# Mutating an antibody Fv against a Thermoleophilia glutaredoxin family protein

The target was a glutaredoxin family protein from a Thermoleophilia bacterium: MPESPLLTVYTAHNCSLCDDVREVLEPLAPELSLRVEWVHIDGDPELEARWREQIPVGVLEGRRVFKYRVNEHQLRLRIARLRGNP

The starting antibody Fv was: VH: EVQLVESGGGLVQPGKSLKLSCEASGFTFKVFAMHWVRQAPGRGLESVAYISNSGGRTKYADAVKGRFTVSRDNAKNLLFLQMNILKSEDTAMYYCARTDLDGDYWGQGTMVTVSS VL: DIQMTQSPSSLPASLGDRVTINCQASQDVLKDLNWYQQKPGKAPKLLIYYASNLADGVPSRFSGSGSGRDSSFTISSLESEDIGSYYCQQFIGLLYTFGPGTKLEIK

The site was rich in arginine. The heavy chain met target Glu61, Gly62 and Arg64, the helical residues Glu46, Arg50 and Trp51, and the N-terminal loop. The light chain reached target Arg63 and a helix carrying Leu77, Arg78, Arg81 and Leu82.

All structures and binding effects described here were computed, and none was measured. Numbering runs sequentially along each chain, and "the baseline" means the best design at that point.

## Step 1: heavy-chain Gly56Asp

Gly56, in CDR-H2, had no steady contact with the target. With aspartate there, the design ranked higher and became the baseline.

Asp56 rested against target Pro2, and heavy-chain Arg57 gained a hydrogen bond to that proline's backbone. This hold on the N-terminal loop may have outweighed placing an acid near target Glu61 and losing the salt bridge from heavy-chain Lys30 to target Glu46.

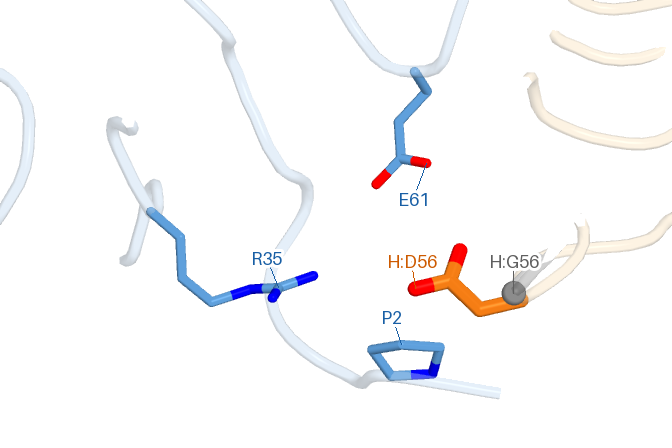
Heavy-chain Gly56Asp, with the old side chain gray, the new one orange, and target Pro2, Arg35 and Glu61 blue. Here and below, any dashes link polar atoms that lie close in one sampled model; a bond that most other predictions lack is treated as absent in the text.

## Step 2: heavy-chain Asn53Asp and Leu101Asp

Asn53 in CDR-H2 hydrogen-bonded to the backbone of target Gly62, while Leu101 in CDR-H3 lay against target Arg64 and Val65. The double mutant was a far poorer predicted binder and was dropped.

It could not be placed reliably on the target. Burying either new charge could have been costly, but their effects were not separable here.

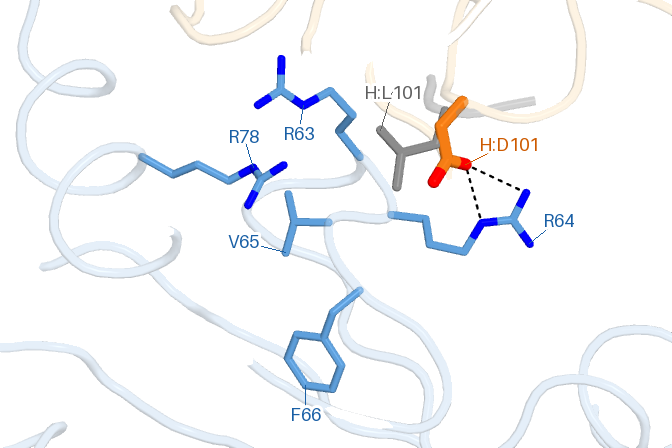
Heavy-chain Leu101Asp beside target Arg63, Arg64 and Val65.

## Step 3: heavy-chain Asp56Gly and light-chain Phe91Ala

Asp56 touched target Pro2, and Phe91 in CDR-L3 used its backbone to hydrogen-bond with target Arg63. The modelled interface deteriorated sharply, so the baseline stood.

Gly56 only grazed target Met1. Ala91 kept the backbone bond, but light-chain Ile92 lost its packing on target Arg78. Undoing the first gain probably explained part of the drop, and the missing ring may have left CDR-L3 less well supported.

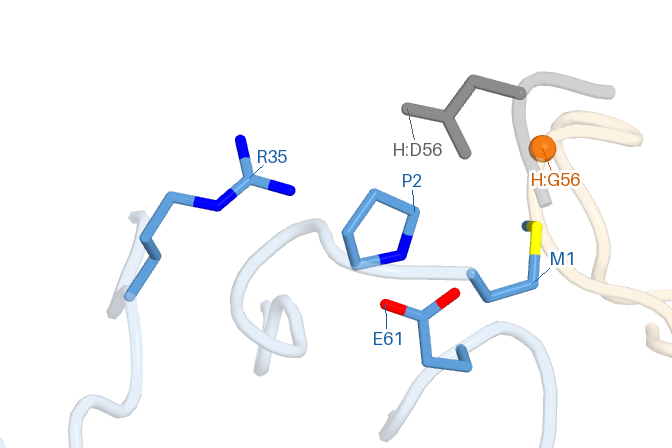
Heavy-chain Asp56Gly with target Met1, Pro2 and Glu61.

## Step 4: heavy-chain Leu101Asp

The leucine against target Arg64 and Val65 was now mutated alone. This variant was predicted to bind much more weakly and was discarded.

Asp101 formed a salt bridge with target Arg64, while light-chain Ile92 lost its backbone hydrogen bond to target Arg63. Heavy-chain Asp100 and Asp102 already flanked this position, so another acid probably crowded like charges while giving up nonpolar packing.

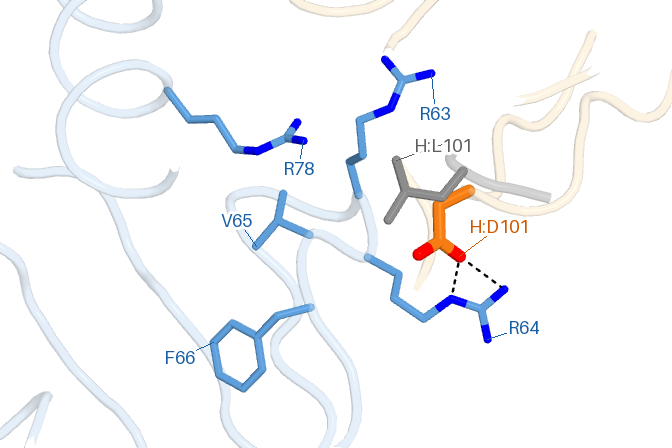
Heavy-chain Leu101Asp among target Arg63, Arg64, Val65 and Phe66.

## Step 5: heavy-chain Ser52Arg and light-chain Leu94His

Ser52 in CDR-H2 hardly reached target Glu61, and Leu94 in CDR-L3 sat against target Leu82. Together the mutations improved the modelled interface, and both were carried forward.

Arg52 formed a salt bridge with target Glu61, and His94 hydrogen-bonded to the same glutamate while keeping the Leu82 contact. Engaging that acid from both chains plausibly paid for bringing Arg52 near target Arg35. Heavy-chain Asn53 lost its hydrogen bond to target Gly62, and heavy-chain Asp56 no longer sat by target Pro2 or Glu61.

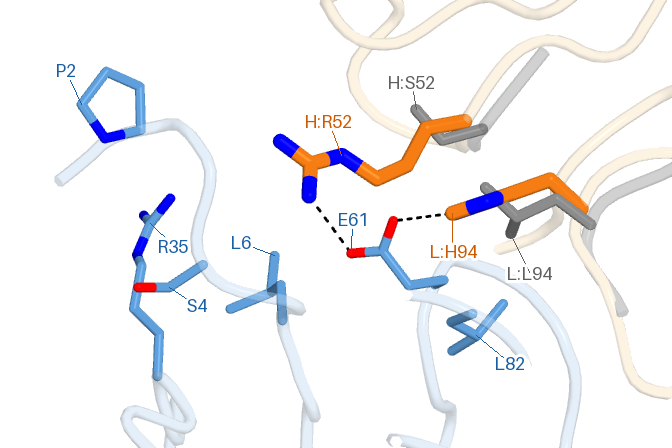
Heavy-chain Ser52Arg and light-chain Leu94His with target Arg35, Glu61 and Leu82.

## Step 6: heavy-chain Asp100Glu and light-chain Gly93Ser

Asp100 in CDR-H3 packed and paired with target Arg64, while Gly93 in CDR-L3 just brushed target Leu82. The variant ranked far lower and was not kept.

The Fv shifted on the target, with Glu100 pairing with target Arg50 instead and Ser93 making only glancing contact with target Arg81 and Leu82. Either the longer acid or the added bulk in CDR-L3 could have disturbed the fit.

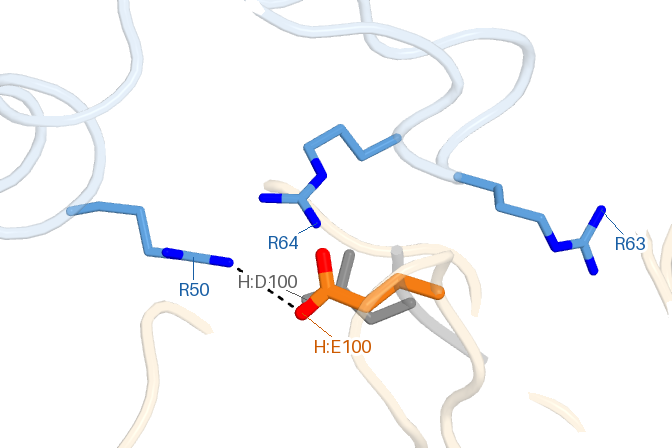
Heavy-chain Asp100Glu with target Arg50, Arg63 and Arg64.

## Step 7: heavy-chain Asp102Trp

Asp102 in CDR-H3 also formed a salt bridge with target Arg64. Tryptophan was predicted to destabilize the complex severely, so aspartate stayed.

No dependable binding arrangement emerged. The likely causes were the lost charge pairing and the difficulty of fitting a large ring in its place.

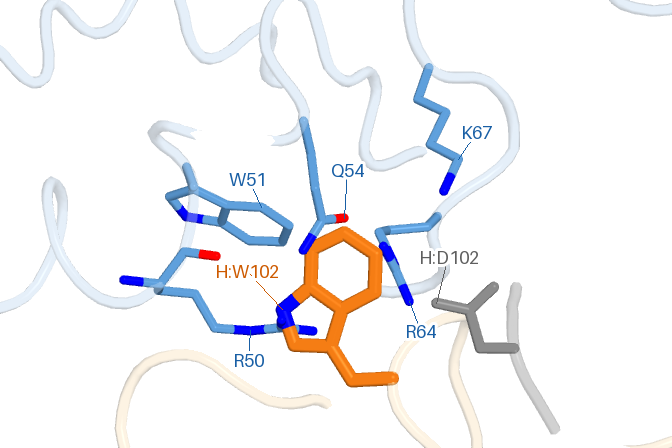
Heavy-chain Asp102Trp laid onto the baseline pose, near target Trp51, Arg64 and Lys67.

## Step 8: heavy-chain Val31Ile and light-chain Leu30Asp

Val31 in CDR-H1 lightly touched target Tyr10, Trp51, Val59 and Gly62. Leu30 in CDR-L1 lay across target Gln74, Leu77 and Arg78. The result was a much poorer predicted binder, and neither mutation was retained.

In a shifted pose, Ile31 packed against target Trp51, but Asp30 kept only a faint contact with target Leu77. Losing nonpolar cover on the helix seemed the likelier problem, although it was not tested alone.

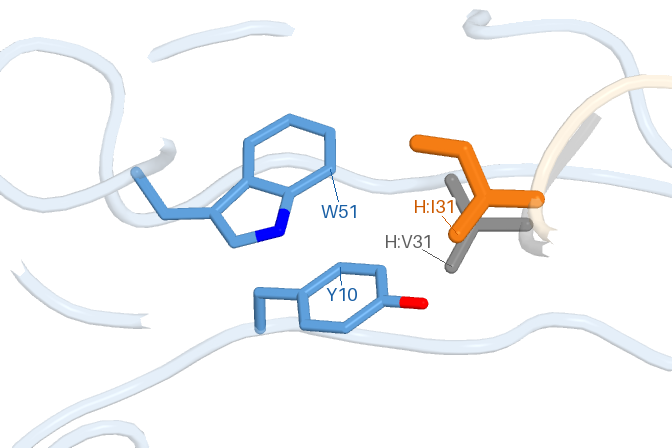
Heavy-chain Val31Ile beside target Tyr10 and Trp51.

## Step 9: heavy-chain Leu101Tyr and Asp102Asn

Both residues engaged target Arg64, Leu101 through packing and Asp102 through charge. Predicted binding became far weaker, leaving the baseline unchanged.

Tyr101 still leaned on that arginine, but Asn102 had no lasting target contact. Light-chain Asp32 and Phe91 also lost their polar links to target Arg63. As with tryptophan, removing the charge at 102 may have been costly, though the bulkier Tyr101 could have contributed.

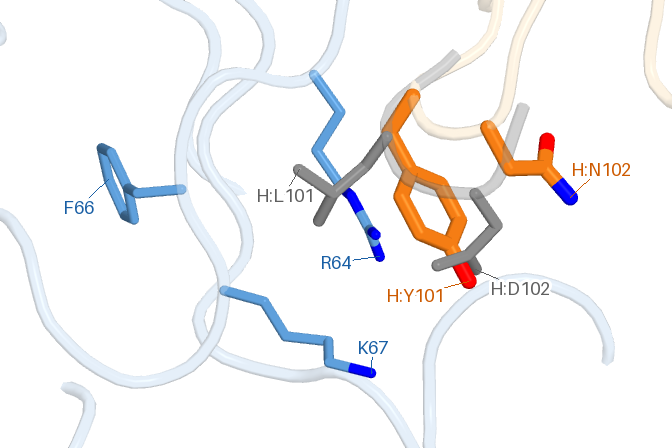
Heavy-chain Leu101Tyr and Asp102Asn with target Arg64, Phe66 and Lys67.

## Step 10: light-chain Gly93Ile

Gly93 had only marginal contact with target Leu82. The isoleucine variant ranked far below the baseline and was set aside.

Its placement was too uncertain to read contacts from. Glycine fits tight spaces and unusual backbone angles, and either need would be consistent with both this result and the earlier serine variant.

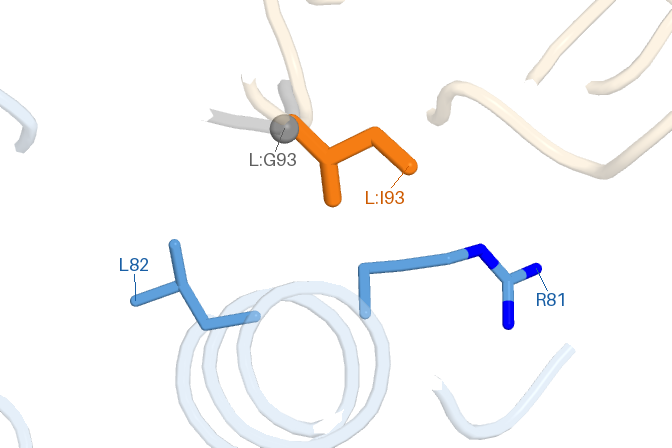
Light-chain Gly93Ile near target Arg81 and Leu82.

## Step 11: heavy-chain Val31Asp and Lys59Tyr

Val31 still only skimmed the patch around target Trp51, and Lys59 in CDR-H2 had no stable target partner. The pair gave a better predicted binder, which became the baseline.

Asp31 formed a salt bridge with target Arg50 and packed against Trp51, while Tyr59 met target Pro86. The backbone of light-chain Ile2 gained a hydrogen bond to target Asn85, although light-chain Phe91 lost its bond to target Arg63. The gain probably came from giving underused positions complementary partners, but neither mutation could be credited alone.

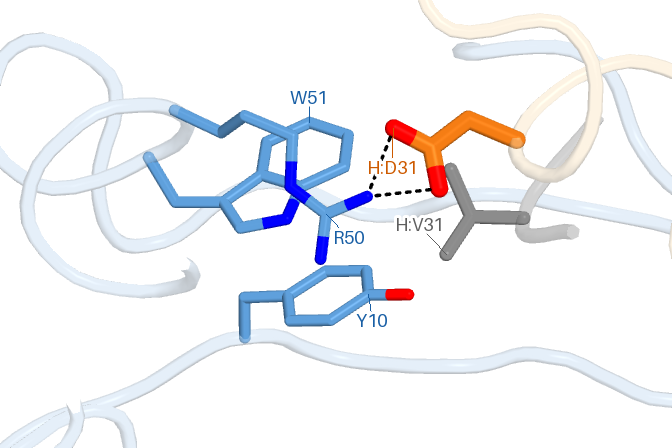
Heavy-chain Val31Asp with target Tyr10, Arg50 and Trp51.

## Step 12: light-chain Asp28Leu and Phe91Gly

Asp28 in CDR-L1 touched target Leu77 and hydrogen-bonded through its backbone to target Arg81. Phe91 now rested on target Arg63. The mutations were predicted to destabilize the complex greatly and were dropped.

There was no trustworthy pose to inspect. Both variants lacking the Phe91 ring fared badly, suggesting a structural role, but each carried another mutation.

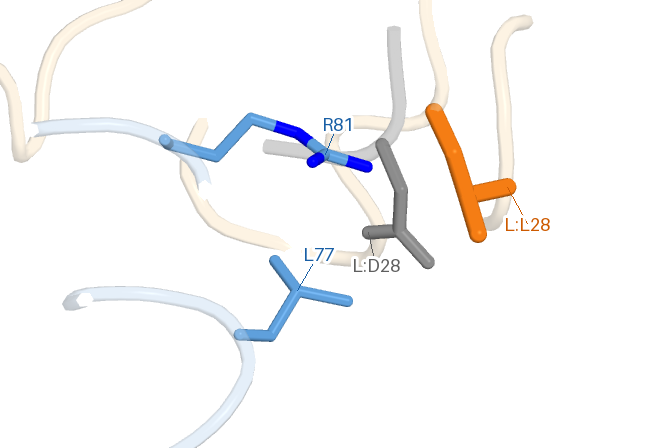
Light-chain Asp28Leu laid onto the baseline pose, beside target Leu77 and Arg81.

## Step 13: light-chain His94Pro

His94 hydrogen-bonded to target Glu61 and nestled against target Leu82 and Pro86. Proline ranked far lower, so histidine remained.

The model did not settle on a reliable complex. Proline cannot donate that hydrogen bond, and its constrained backbone may also have distorted CDR-L3.

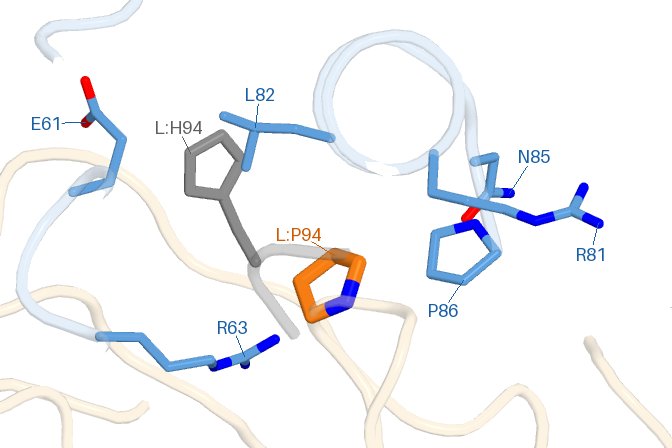
Light-chain His94Pro among target Glu61, Leu82 and Pro86.

## Step 14: heavy-chain Leu101Asp

In the current baseline, Leu101 lay against target Arg64 and Lys67. The modelled interface again deteriorated heavily with aspartate, and leucine was kept.

Asp101 paired with target Arg64 but gave up the packing, and heavy-chain Thr99 and light-chain Tyr50 lost contacts with target Arg63. The repeat in a different background suggested that a salt bridge could not replace leucine's fit.

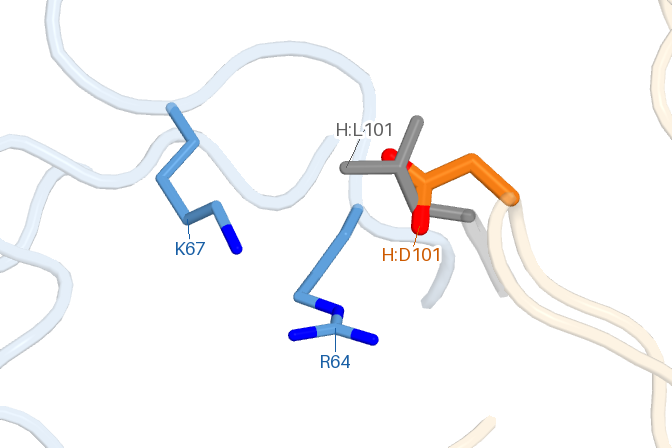
Heavy-chain Leu101Asp with target Arg64 and Lys67.

## Step 15: heavy-chain Arg52Ser and light-chain Tyr96Leu

Arg52 paired with target Glu61 and touched target Leu6, whereas Tyr96 in CDR-L3 had no consistent target contact. The variant was predicted to bind far more weakly and was rejected.

Ser52 scarcely reached the glutamate, and Leu96 found no partner. Heavy-chain Asn53 gained contacts with target Glu61, but heavy-chain Tyr50 lost its bond to that residue's backbone, and heavy-chain Arg57 lost its salt bridge with target Glu3. Removing Arg52 was a plausible cause, though Tyr96 may have supported the Fv internally.

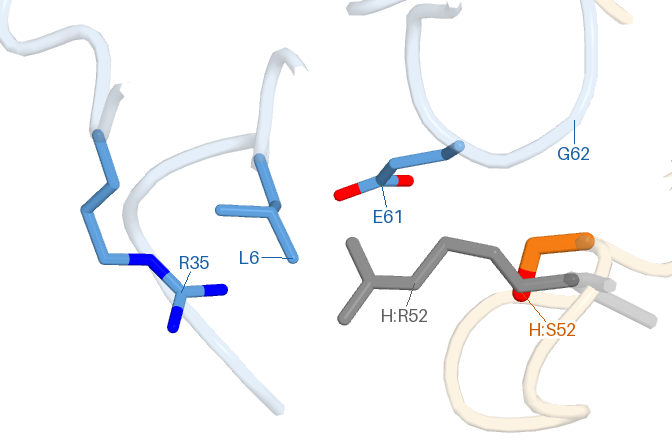
Heavy-chain Arg52Ser with target Leu6, Arg35 and Glu61.

## Step 16: heavy-chain Arg57Phe and light-chain Asp32Val

Arg57 in CDR-H2 paired with target Glu3 and hydrogen-bonded to the backbone of Glu3 and Ser4. Asp32 in CDR-L1 bridged target Arg63 and Arg78. Replacing them produced a far poorer predicted binder, and the baseline held.

The binding mode was left uncertain. Neither nonpolar replacement could supply the original charge or side-chain hydrogen bonds, so either might have been responsible.

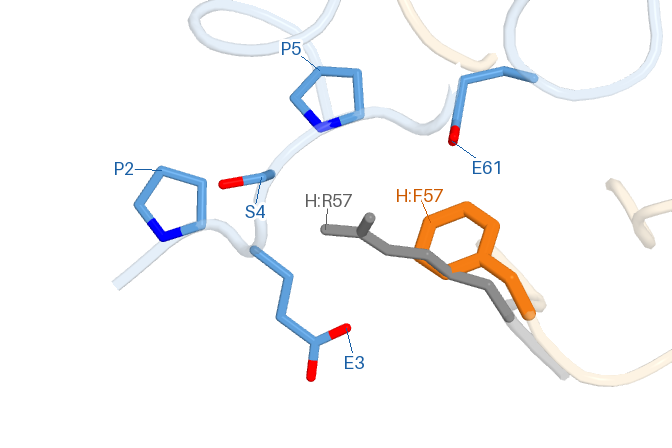
Heavy-chain Arg57Phe laid onto the baseline pose, near target Glu3, Ser4 and Glu61.

## The final design

The best design came from step 11 and ranked far higher than the start. It carried heavy-chain Val31Asp, Ser52Arg, Gly56Asp and Lys59Tyr, plus light-chain Leu94His, and its interface was predicted with confidence.

Its sequence was: VH: EVQLVESGGGLVQPGKSLKLSCEASGFTFKDFAMHWVRQAPGRGLESVAYIRNSGDRTYYADAVKGRFTVSRDNAKNLLFLQMNILKSEDTAMYYCARTDLDGDYWGQGTMVTVSS VL: DIQMTQSPSSLPASLGDRVTINCQASQDVLKDLNWYQQKPGKAPKLLIYYASNLADGVPSRFSGSGSGRDSSFTISSLESEDIGSYYCQQFIGHLYTFGPGTKLEIK

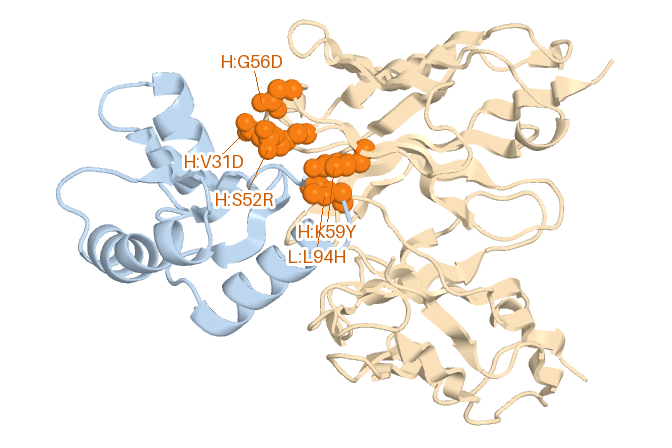
The final complex, with the target pale blue, the Fv pale orange and side chains that differ from the start as orange spheres.

## What this target wants from a binder

The predictions favored precisely placed charges. Short acids faced the target's arginines: heavy-chain Asp100 and Asp102 at Arg64, heavy-chain Asp31 at Arg50, and light-chain Asp32 at Arg63 and Arg78. Target Glu61 was met by heavy-chain Arg52 and light-chain His94, and the N-terminal loop by heavy-chain Arg57, with aspartate preferred over glycine beside it at 56.

They also favored packing among those charges, with heavy-chain Leu101 against target Arg64 and Lys67, light-chain Leu30 and Phe91 against target Leu77 and Arg63 respectively, and heavy-chain Tyr59 against target Pro86. Many of these preferences rested on paired mutations.

Single mutations showed most clearly what the predictions disfavored: an acid at heavy-chain 101, tryptophan in place of the acid at heavy-chain 102, isoleucine's bulk at light-chain 93, and proline at light-chain 94. Even on this arginine-rich site, added acids featured in higher-ranked designs only where they replaced residues with little target contact.